The target is an MqsA family antitoxin from a bacterial type II toxin-antitoxin system.

Target sequence: MKKCFLCKGDLTHQRVSVERKWNDKKIIIEDVPAEVCEQCGEHYFDGETTLKLEKIKKAGVFPQEQLVNIPASVRDFKNISYMEKEQ

Starting nanobody: QVQLVETGGGLVQAGGSLRLSCAASGNTFNILGMGWYRQAPGKQRELVAAIIIGRPAKYADSVQGRFTISRDNAKNAVYLQMNSLTPEDTAVYFCNAGTADDGSQRPTDDYWGQGTQVTVSS

The two are predicted to dock like this:
């Protein structure tokens, strides 16, 4: 039985979304086959998938790609005010 | 087959330090992950610290800031520097090495050492 390198939890085969950065662009690659640890969530890719991810990341023009807006929250390290106890 | 040999365990007083060493031998070319796990009496074995090649070291929350893992890939060895030890760190510490398929990160097998006892007295 395959085990996670870190937590030794069980791995399951799943299709995941991955995020990569290339030339100051954030690239989201969907439907990627991976082994995923059920306990800690780490992703593991085989060699073929790894090579394909590199090609997809570095493509200059990718057919039918979509540009999306992703909202982000920016918080200053010096801000130490808390509204309430967190979960 | 991979064989792991741990050294460096022993008895130490609270607040003290120990350095654990683990060397891998045998068929070591596909080792991607190495790390330290510990088991105290009546508890399950737990991660202490581990390194996968190409990724940052991972630490259990209870040891973050006190323990440091390092890896010498040329020697296929991993080390654990343990500082500020407390009695709660008392356990058998096991070295682990995990292998992957050639050219991938997909885990295949993992190998365990015999363990080395660390005892922290108050």
């Amino acid at each position: 039985m395959k085990k996670c390198f870190l937590c030794k939890g069980d791995l399951t085969h799943q299709r995941v979304s991955v995020e990569r950065k290339w030339n100051d662009k954030k690239i989201i690659i969907e439907d990627v086959p991976a082994e995923v640890c059920e306990q800690c969530g780490e992703h593991y890719f085989d060699g073929e998938t790894t090579l394909k991810l590199e090609k997809i990341k570095k493509a200059g023009v990718f057919p039918q790609e979509q540009l999306v807006n992703i909202p982000a929250s920016v918080r200053d390290f010096k801000n130490i005010s808390y509204m309430e106890k967190e979960q | 087959q991979v064989q792991l040999v741990e050294t460096g365990g022993g008895l130490v007083q609270a607040g003290g330090s120990l350095r654990l060493s683990c060397a891998a031998s045998g068929n070591t070319f596909n080792i991607l992950g190495m790390g330290w796990y510990r088991q105290a009496p009546g508890k399950q074995r737990e991660l202490v610290a581990a390194i996968i090649i190409g990724r940052p070291a991972k630490y259990a929350d209870s040891v973050q800031g006190r323990f440091t893992i390092s890896r010498d890939n040329a020697k296929n060895a991993v080390y654990l520097q343990m500082n500020s030890l407390t009695p709660e760190d008392t356990a058998v510490y096991f070295c682990n090495a995990g292998t992957a398929d050639d050219g991938s990160q997909r885990p295949t097998d993992d190998y365990w050492g015999q363990g080395t006892q660390v005892t922290v007295s108050s």

All structures and binding changes described here are computed predictions, not experimental observations.

Round 1 makes R55Y in CDR2, which ranks lower than the starting design. The binder's Arg55 forms a salt bridge with the target's Glu42, hydrogen-bonds to the backbone of His43 and rests against Tyr44. The variant has no reliable pose, but tyrosine probably cannot replace that combination of charge and reach.

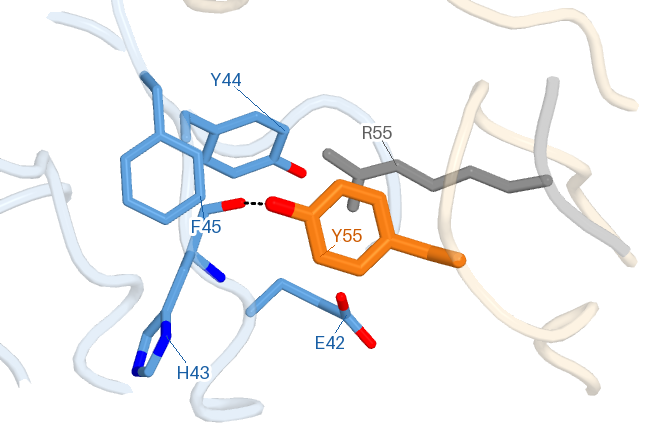
R55Y, with the old side chain in gray, the new one in orange and target residues Glu42, His43, Tyr44 and Phe45 in blue. Each close-up shows one of several predicted models, with close polar atoms joined by dashes; the discussion ignores those that don't recur across predictions.

In round 2, R106H in CDR3 is predicted to impair binding. The binder's Arg106 lies against the target's Glu35 and Asp46, forming a salt bridge with the latter. Histidine cannot be placed with confidence, so it is unclear whether losing that bridge is what matters.

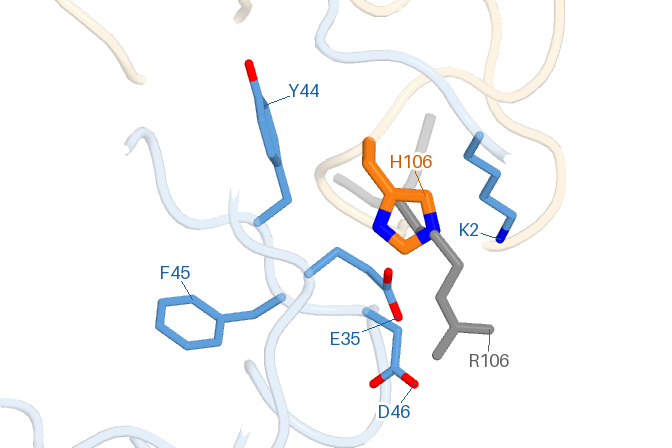
R106H beside target residues Lys2, Glu35, Tyr44, Phe45 and Asp46.

Round 3 tries N96W in CDR3, and the design ranks lower. The binder's Asn96 hydrogen-bonds to the target's Lys8. No dependable pose emerges, though tryptophan plausibly gives up that bond and crowds the lysine.

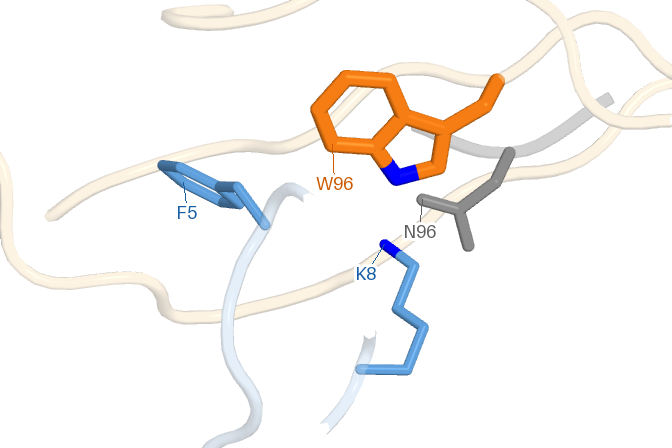
N96W near the target's Phe5 and Lys8.

Round 4 combines R106E+P107I and ranks below the starting design, which remains the best design so far. Next to Arg106, the binder's Pro107 touches the target's Lys3, Phe5, Leu11 and Tyr44. Glutamate may be repelled by the target's Glu35 and Asp46, but the pose is uncertain and neither substitution is isolated.

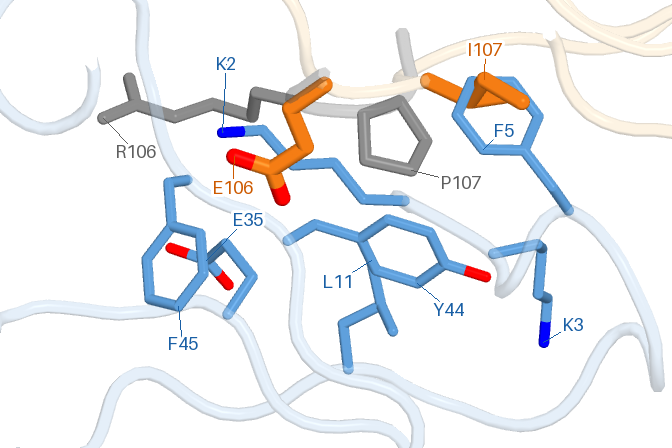
R106E+P107I laid onto the earlier design's pose, with target residues including Phe5, Leu11, Glu35 and Tyr44.

With R106I, round 5 ranks far higher. Isoleucine gives up the salt bridge to the target's Asp46, yet still touches Glu35 and Asp46 and adds Lys2, Tyr44 and Phe45. A branched hydrophobic side chain seems to suit this partly aromatic patch, despite the acids nearby. Elsewhere, binder Ala50 meets target Phe5 and binder Asp110 packs against target Lys8, while binder Arg55 leaves target Tyr44. R106I is carried forward.

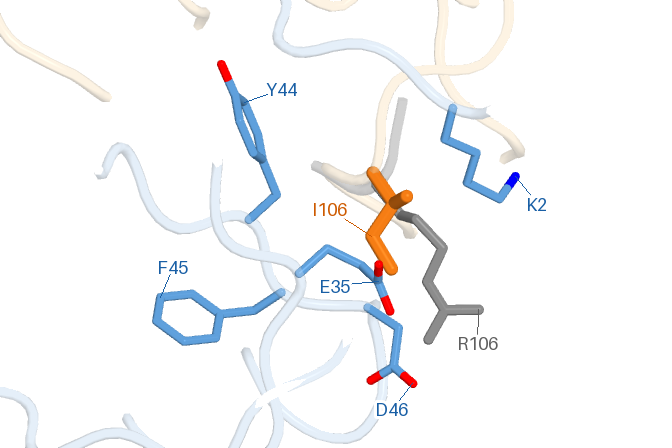
R106I among target residues Lys2, Glu35, Tyr44, Phe45 and Asp46.

Round 6 adds L32F+P107I, a pair predicted to improve binding. In CDR1, Phe32 keeps leucine's contact with the target's Phe5 and extends to Tyr44. In CDR3, Ile107 retains the target's Phe5 but drops proline's contacts with Leu11 and Tyr44. Binder Arg55 returns to target Tyr44, and the packing just gained by binder Ala50 and Asp110 disappears. Hydrophobic fit around the target's rings may be better, but neither substitution can take sole credit. Both are kept.

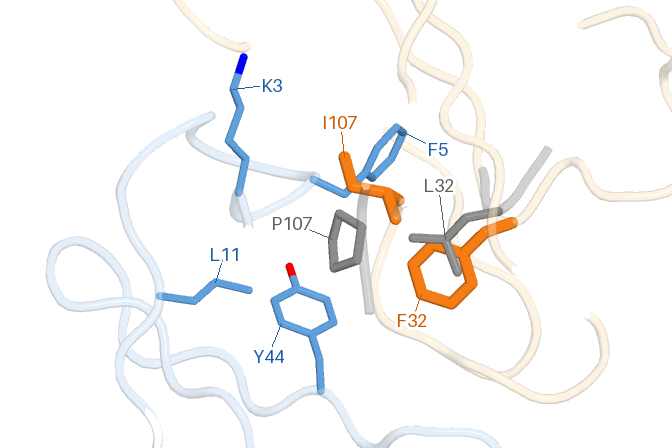
L32F+P107I with the target's Lys3, Phe5, Leu11 and Tyr44.

Q105L, in round 7, ranks far lower than the best design so far. Gln105 in CDR3 lies against the target's Tyr44 and Phe45, and hydrogen-bonds to the Phe45 backbone through both its own backbone and its side chain. The variant has no trustworthy pose. Leucine offers bulk without the amide, suggesting that the side-chain bond matters.

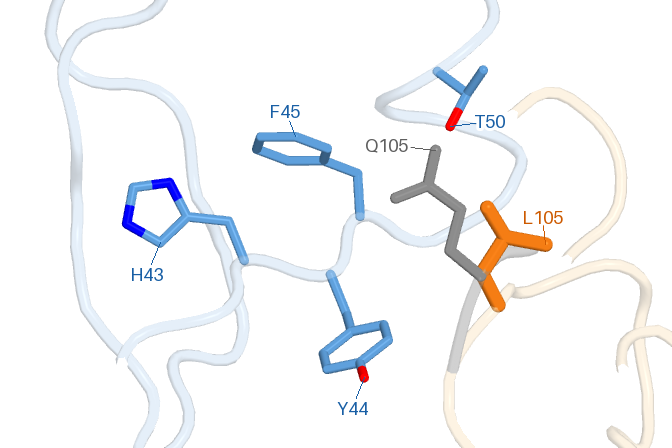
Q105L beside target residues His43, Tyr44, Phe45 and Thr50.

Round 8 tests M34L in CDR1 and leaves the ranking about level. Methionine and leucine alike only graze the target's Phe5, which may explain the tolerance. Binder Phe32 loses its contact with that ring at no evident cost. Met34 stays.

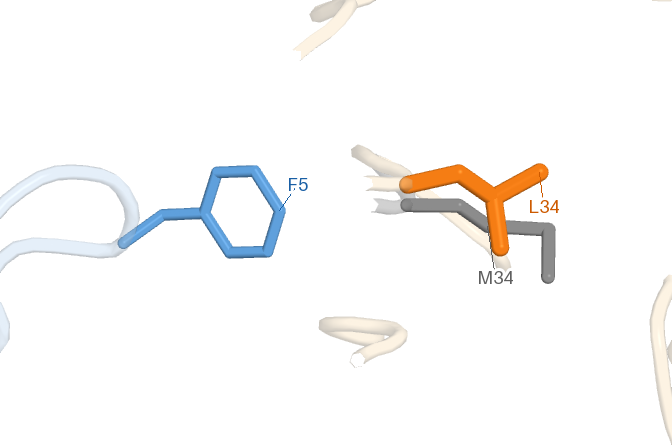
M34L near the target's Phe5.

In round 9, G33S in CDR1 is predicted to impair binding severely. The binder's Gly33 hardly reaches the target's Phe5, and the serine variant cannot be placed reliably. Direct contacts do not explain so large a drop; the site may lack room for a side chain or need a backbone shape that favors glycine.

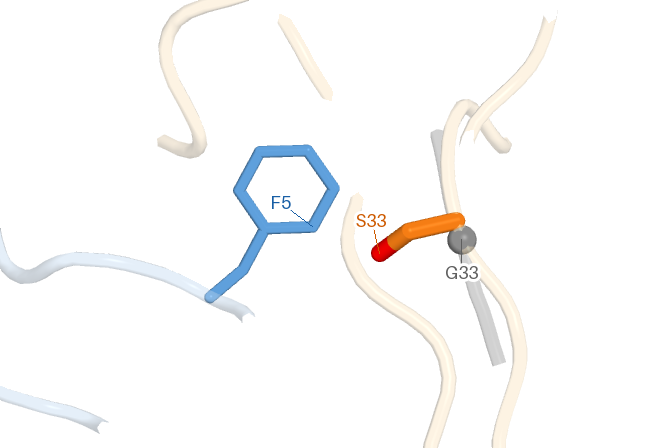
G33S near the target's Phe5.

Round 10 brings Q105G, which ranks far lower. Glycine could in principle keep the backbone pairing with the target's Phe45, but it removes glutamine's side-chain bond and packing and may loosen CDR3. With no convincing pose to inspect, the missing amide is the simplest explanation shared with Q105L.

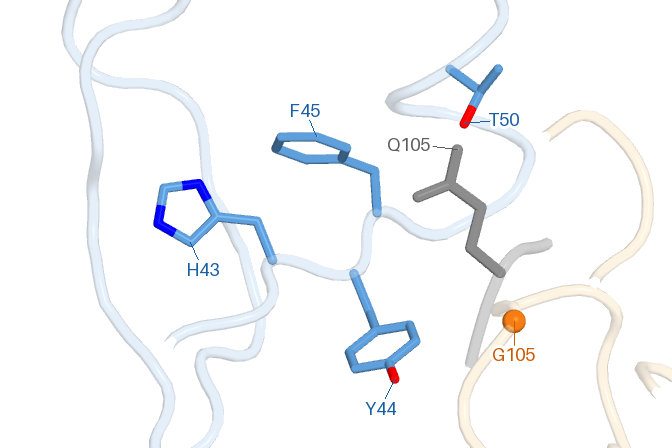
Q105G beside target residues His43, Tyr44, Phe45 and Thr50.

For I52Y in round 11, predicted binding is essentially unchanged. Like isoleucine, tyrosine at this CDR2 position touches the target's Phe5 and Leu6, and it adds a hydrogen bond to Glu42. Binder Asp110 gains a salt bridge with target Lys3, while binder Arg55 loses target Tyr44. These changes may offset one another, and the substitution is not kept.

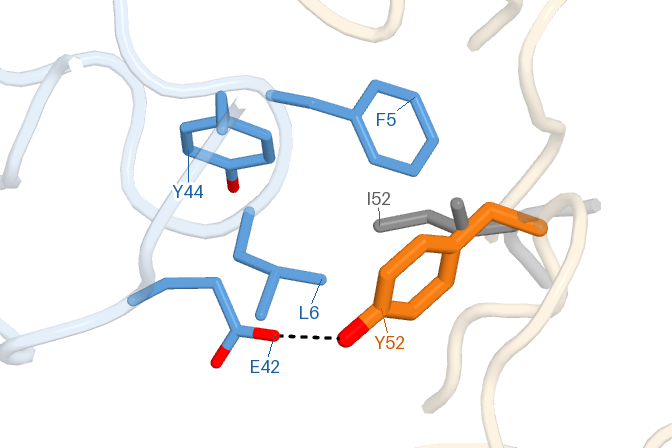
I52Y with the target's Phe5, Leu6, Glu42 and Tyr44.

Round 12 tries G33F and ranks far lower. Although the binder's Gly33 sits at the edge of the target's Phe5, offering that ring an aromatic partner yields no reliable pose. As with serine, crowding or a distorted CDR1 backbone is a plausible cause.

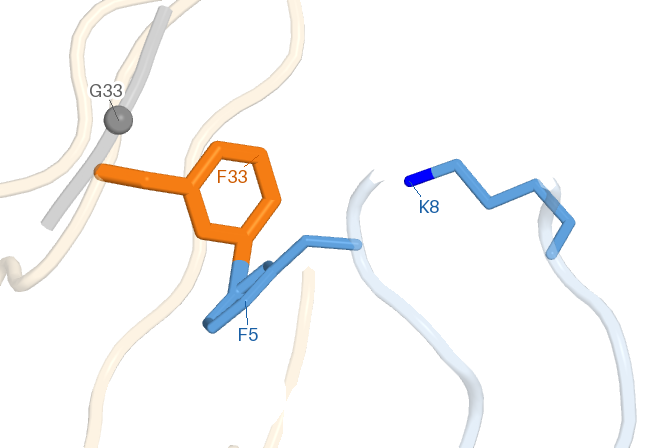
G33F near the target's Phe5 and Lys8.

F32L+Q105H, in round 13, is predicted to impair binding greatly. It reverts binder Phe32, which touches the target's Phe5 and Tyr44, and replaces the glutamine bonded to the target's Phe45. The new contacts are uncertain and the effects cannot be separated. Histidine is the likelier cause, since earlier designs accommodate Leu32 and the other Gln105 replacements fare as poorly.

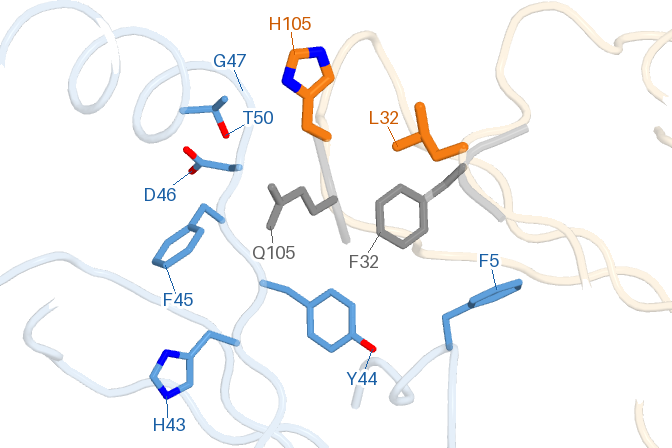
F32L+Q105H with target residues including Phe5, His43, Tyr44 and Phe45.

Round 14 makes G33W, and the design ranks far lower. The largest side chain replaces a glycine that only brushes the target's Phe5, and no credible pose results. Since small, polar serine also ranks far lower, the need appears to be for glycine itself.

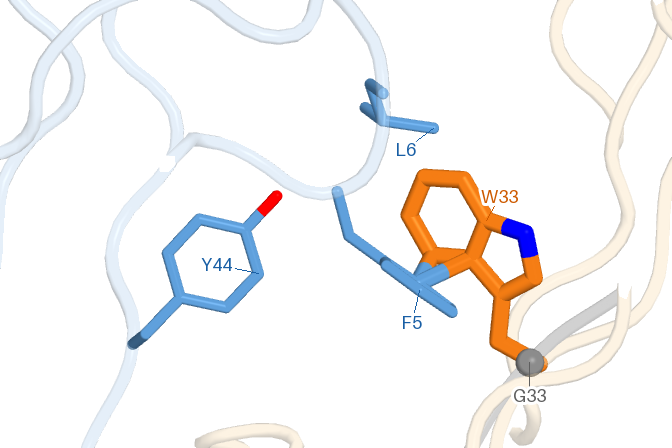
G33W near the target's Phe5, Leu6 and Tyr44.

In round 15, K58R in CDR2 ranks about the same as the best design so far. Both side chains lie against the target's Leu6 and form a salt bridge with Glu42, so either long, positive residue seems to serve. Lys58 is retained.

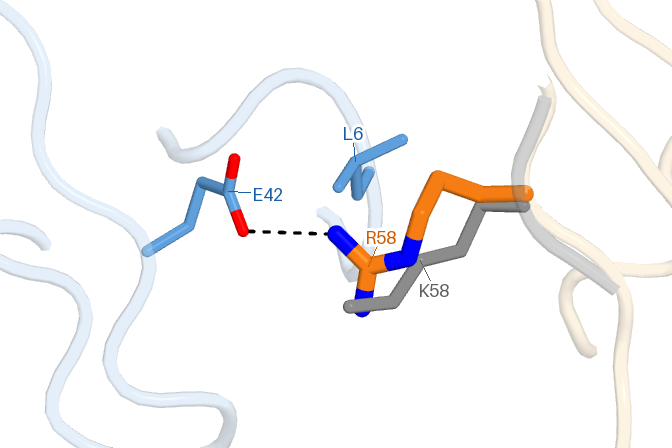
K58R beside the target's Leu6 and Glu42.

Round 16 introduces I52A, which is predicted to improve binding. Alanine keeps the contact with the target's Phe5 and gives up Leu6. Binder Ala50 regains target Phe5 and binder Asp110 forms a salt bridge with target Lys3, while binder Phe32 loses target Tyr44. The small side chain may let Phe5 settle differently against CDR2, although the tolerance of tyrosine argues against simple overcrowding. I52A is kept.

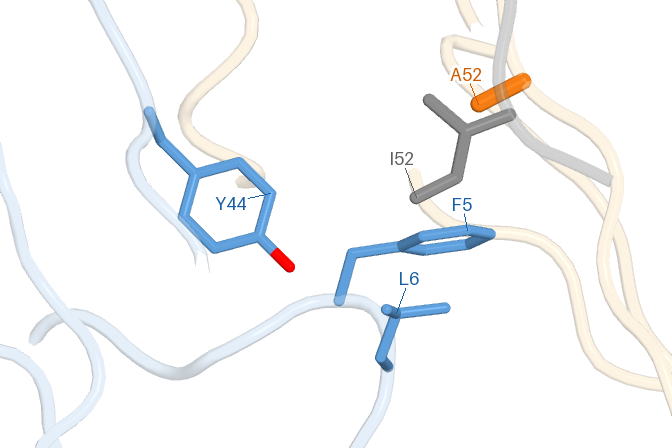
I52A with the target's Phe5, Leu6 and Tyr44.

The best design overall carries L32F+I52A+R106I+P107I. It ranks far higher than the starting nanobody, and its interface is modelled with confidence.

Final sequence: QVQLVETGGGLVQAGGSLRLSCAASGNTFNIFGMGWYRQAPGKQRELVAAIAIGRPAKYADSVQGRFTISRDNAKNAVYLQMNSLTPEDTAVYFCNAGTADDGSQIITDDYWGQGTQVTVSS

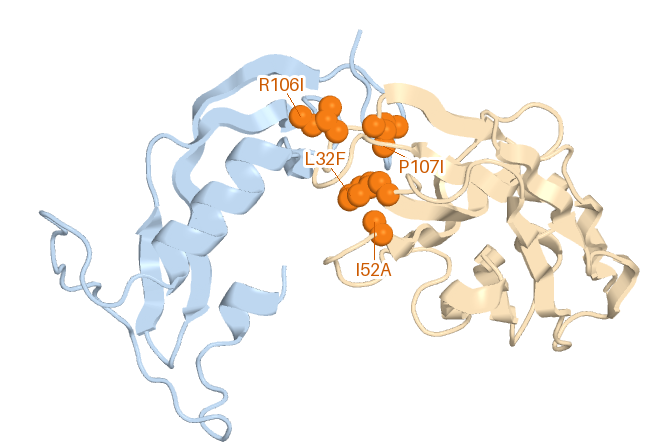
The whole final complex, with the target in pale blue, the binder in pale orange and side chains that differ from the start as orange spheres.

The predictions favor a binder that surrounds the target's Phe5 with nonpolar side chains, here Phe32, Ala50, Ala52 and Ile107, with Phe32 and Ile107 supported only as a pair. The clearest gain comes from hydrophobic Ile106, which reaches the target's Tyr44 and Phe45. Next to it, they favor Gln105, whose amide and backbone both bond to the target's Phe45 backbone.

Polar contacts frame this core. Binder Arg55 and a lysine or arginine at position 58 pair with the target's Glu42. Binder Asn96 hydrogen-bonds to the target's Lys8, and binder Asp110 bridges to its Lys3 and Lys8. The framework's Tyr37 and Trp112, neither of them varied, also flank that Lys8, and Tyr37 bonds to the target backbone at Phe5 and Leu6.

The predictions argue against replacing the binder's Gly33 or Gln105, and against tyrosine at 55, tryptophan at 96, and histidine or, less certainly, glutamate at 106. Extra bulk is no shortcut at position 52, where tyrosine adds a hydrogen bond without a predicted gain and alanine ranks higher.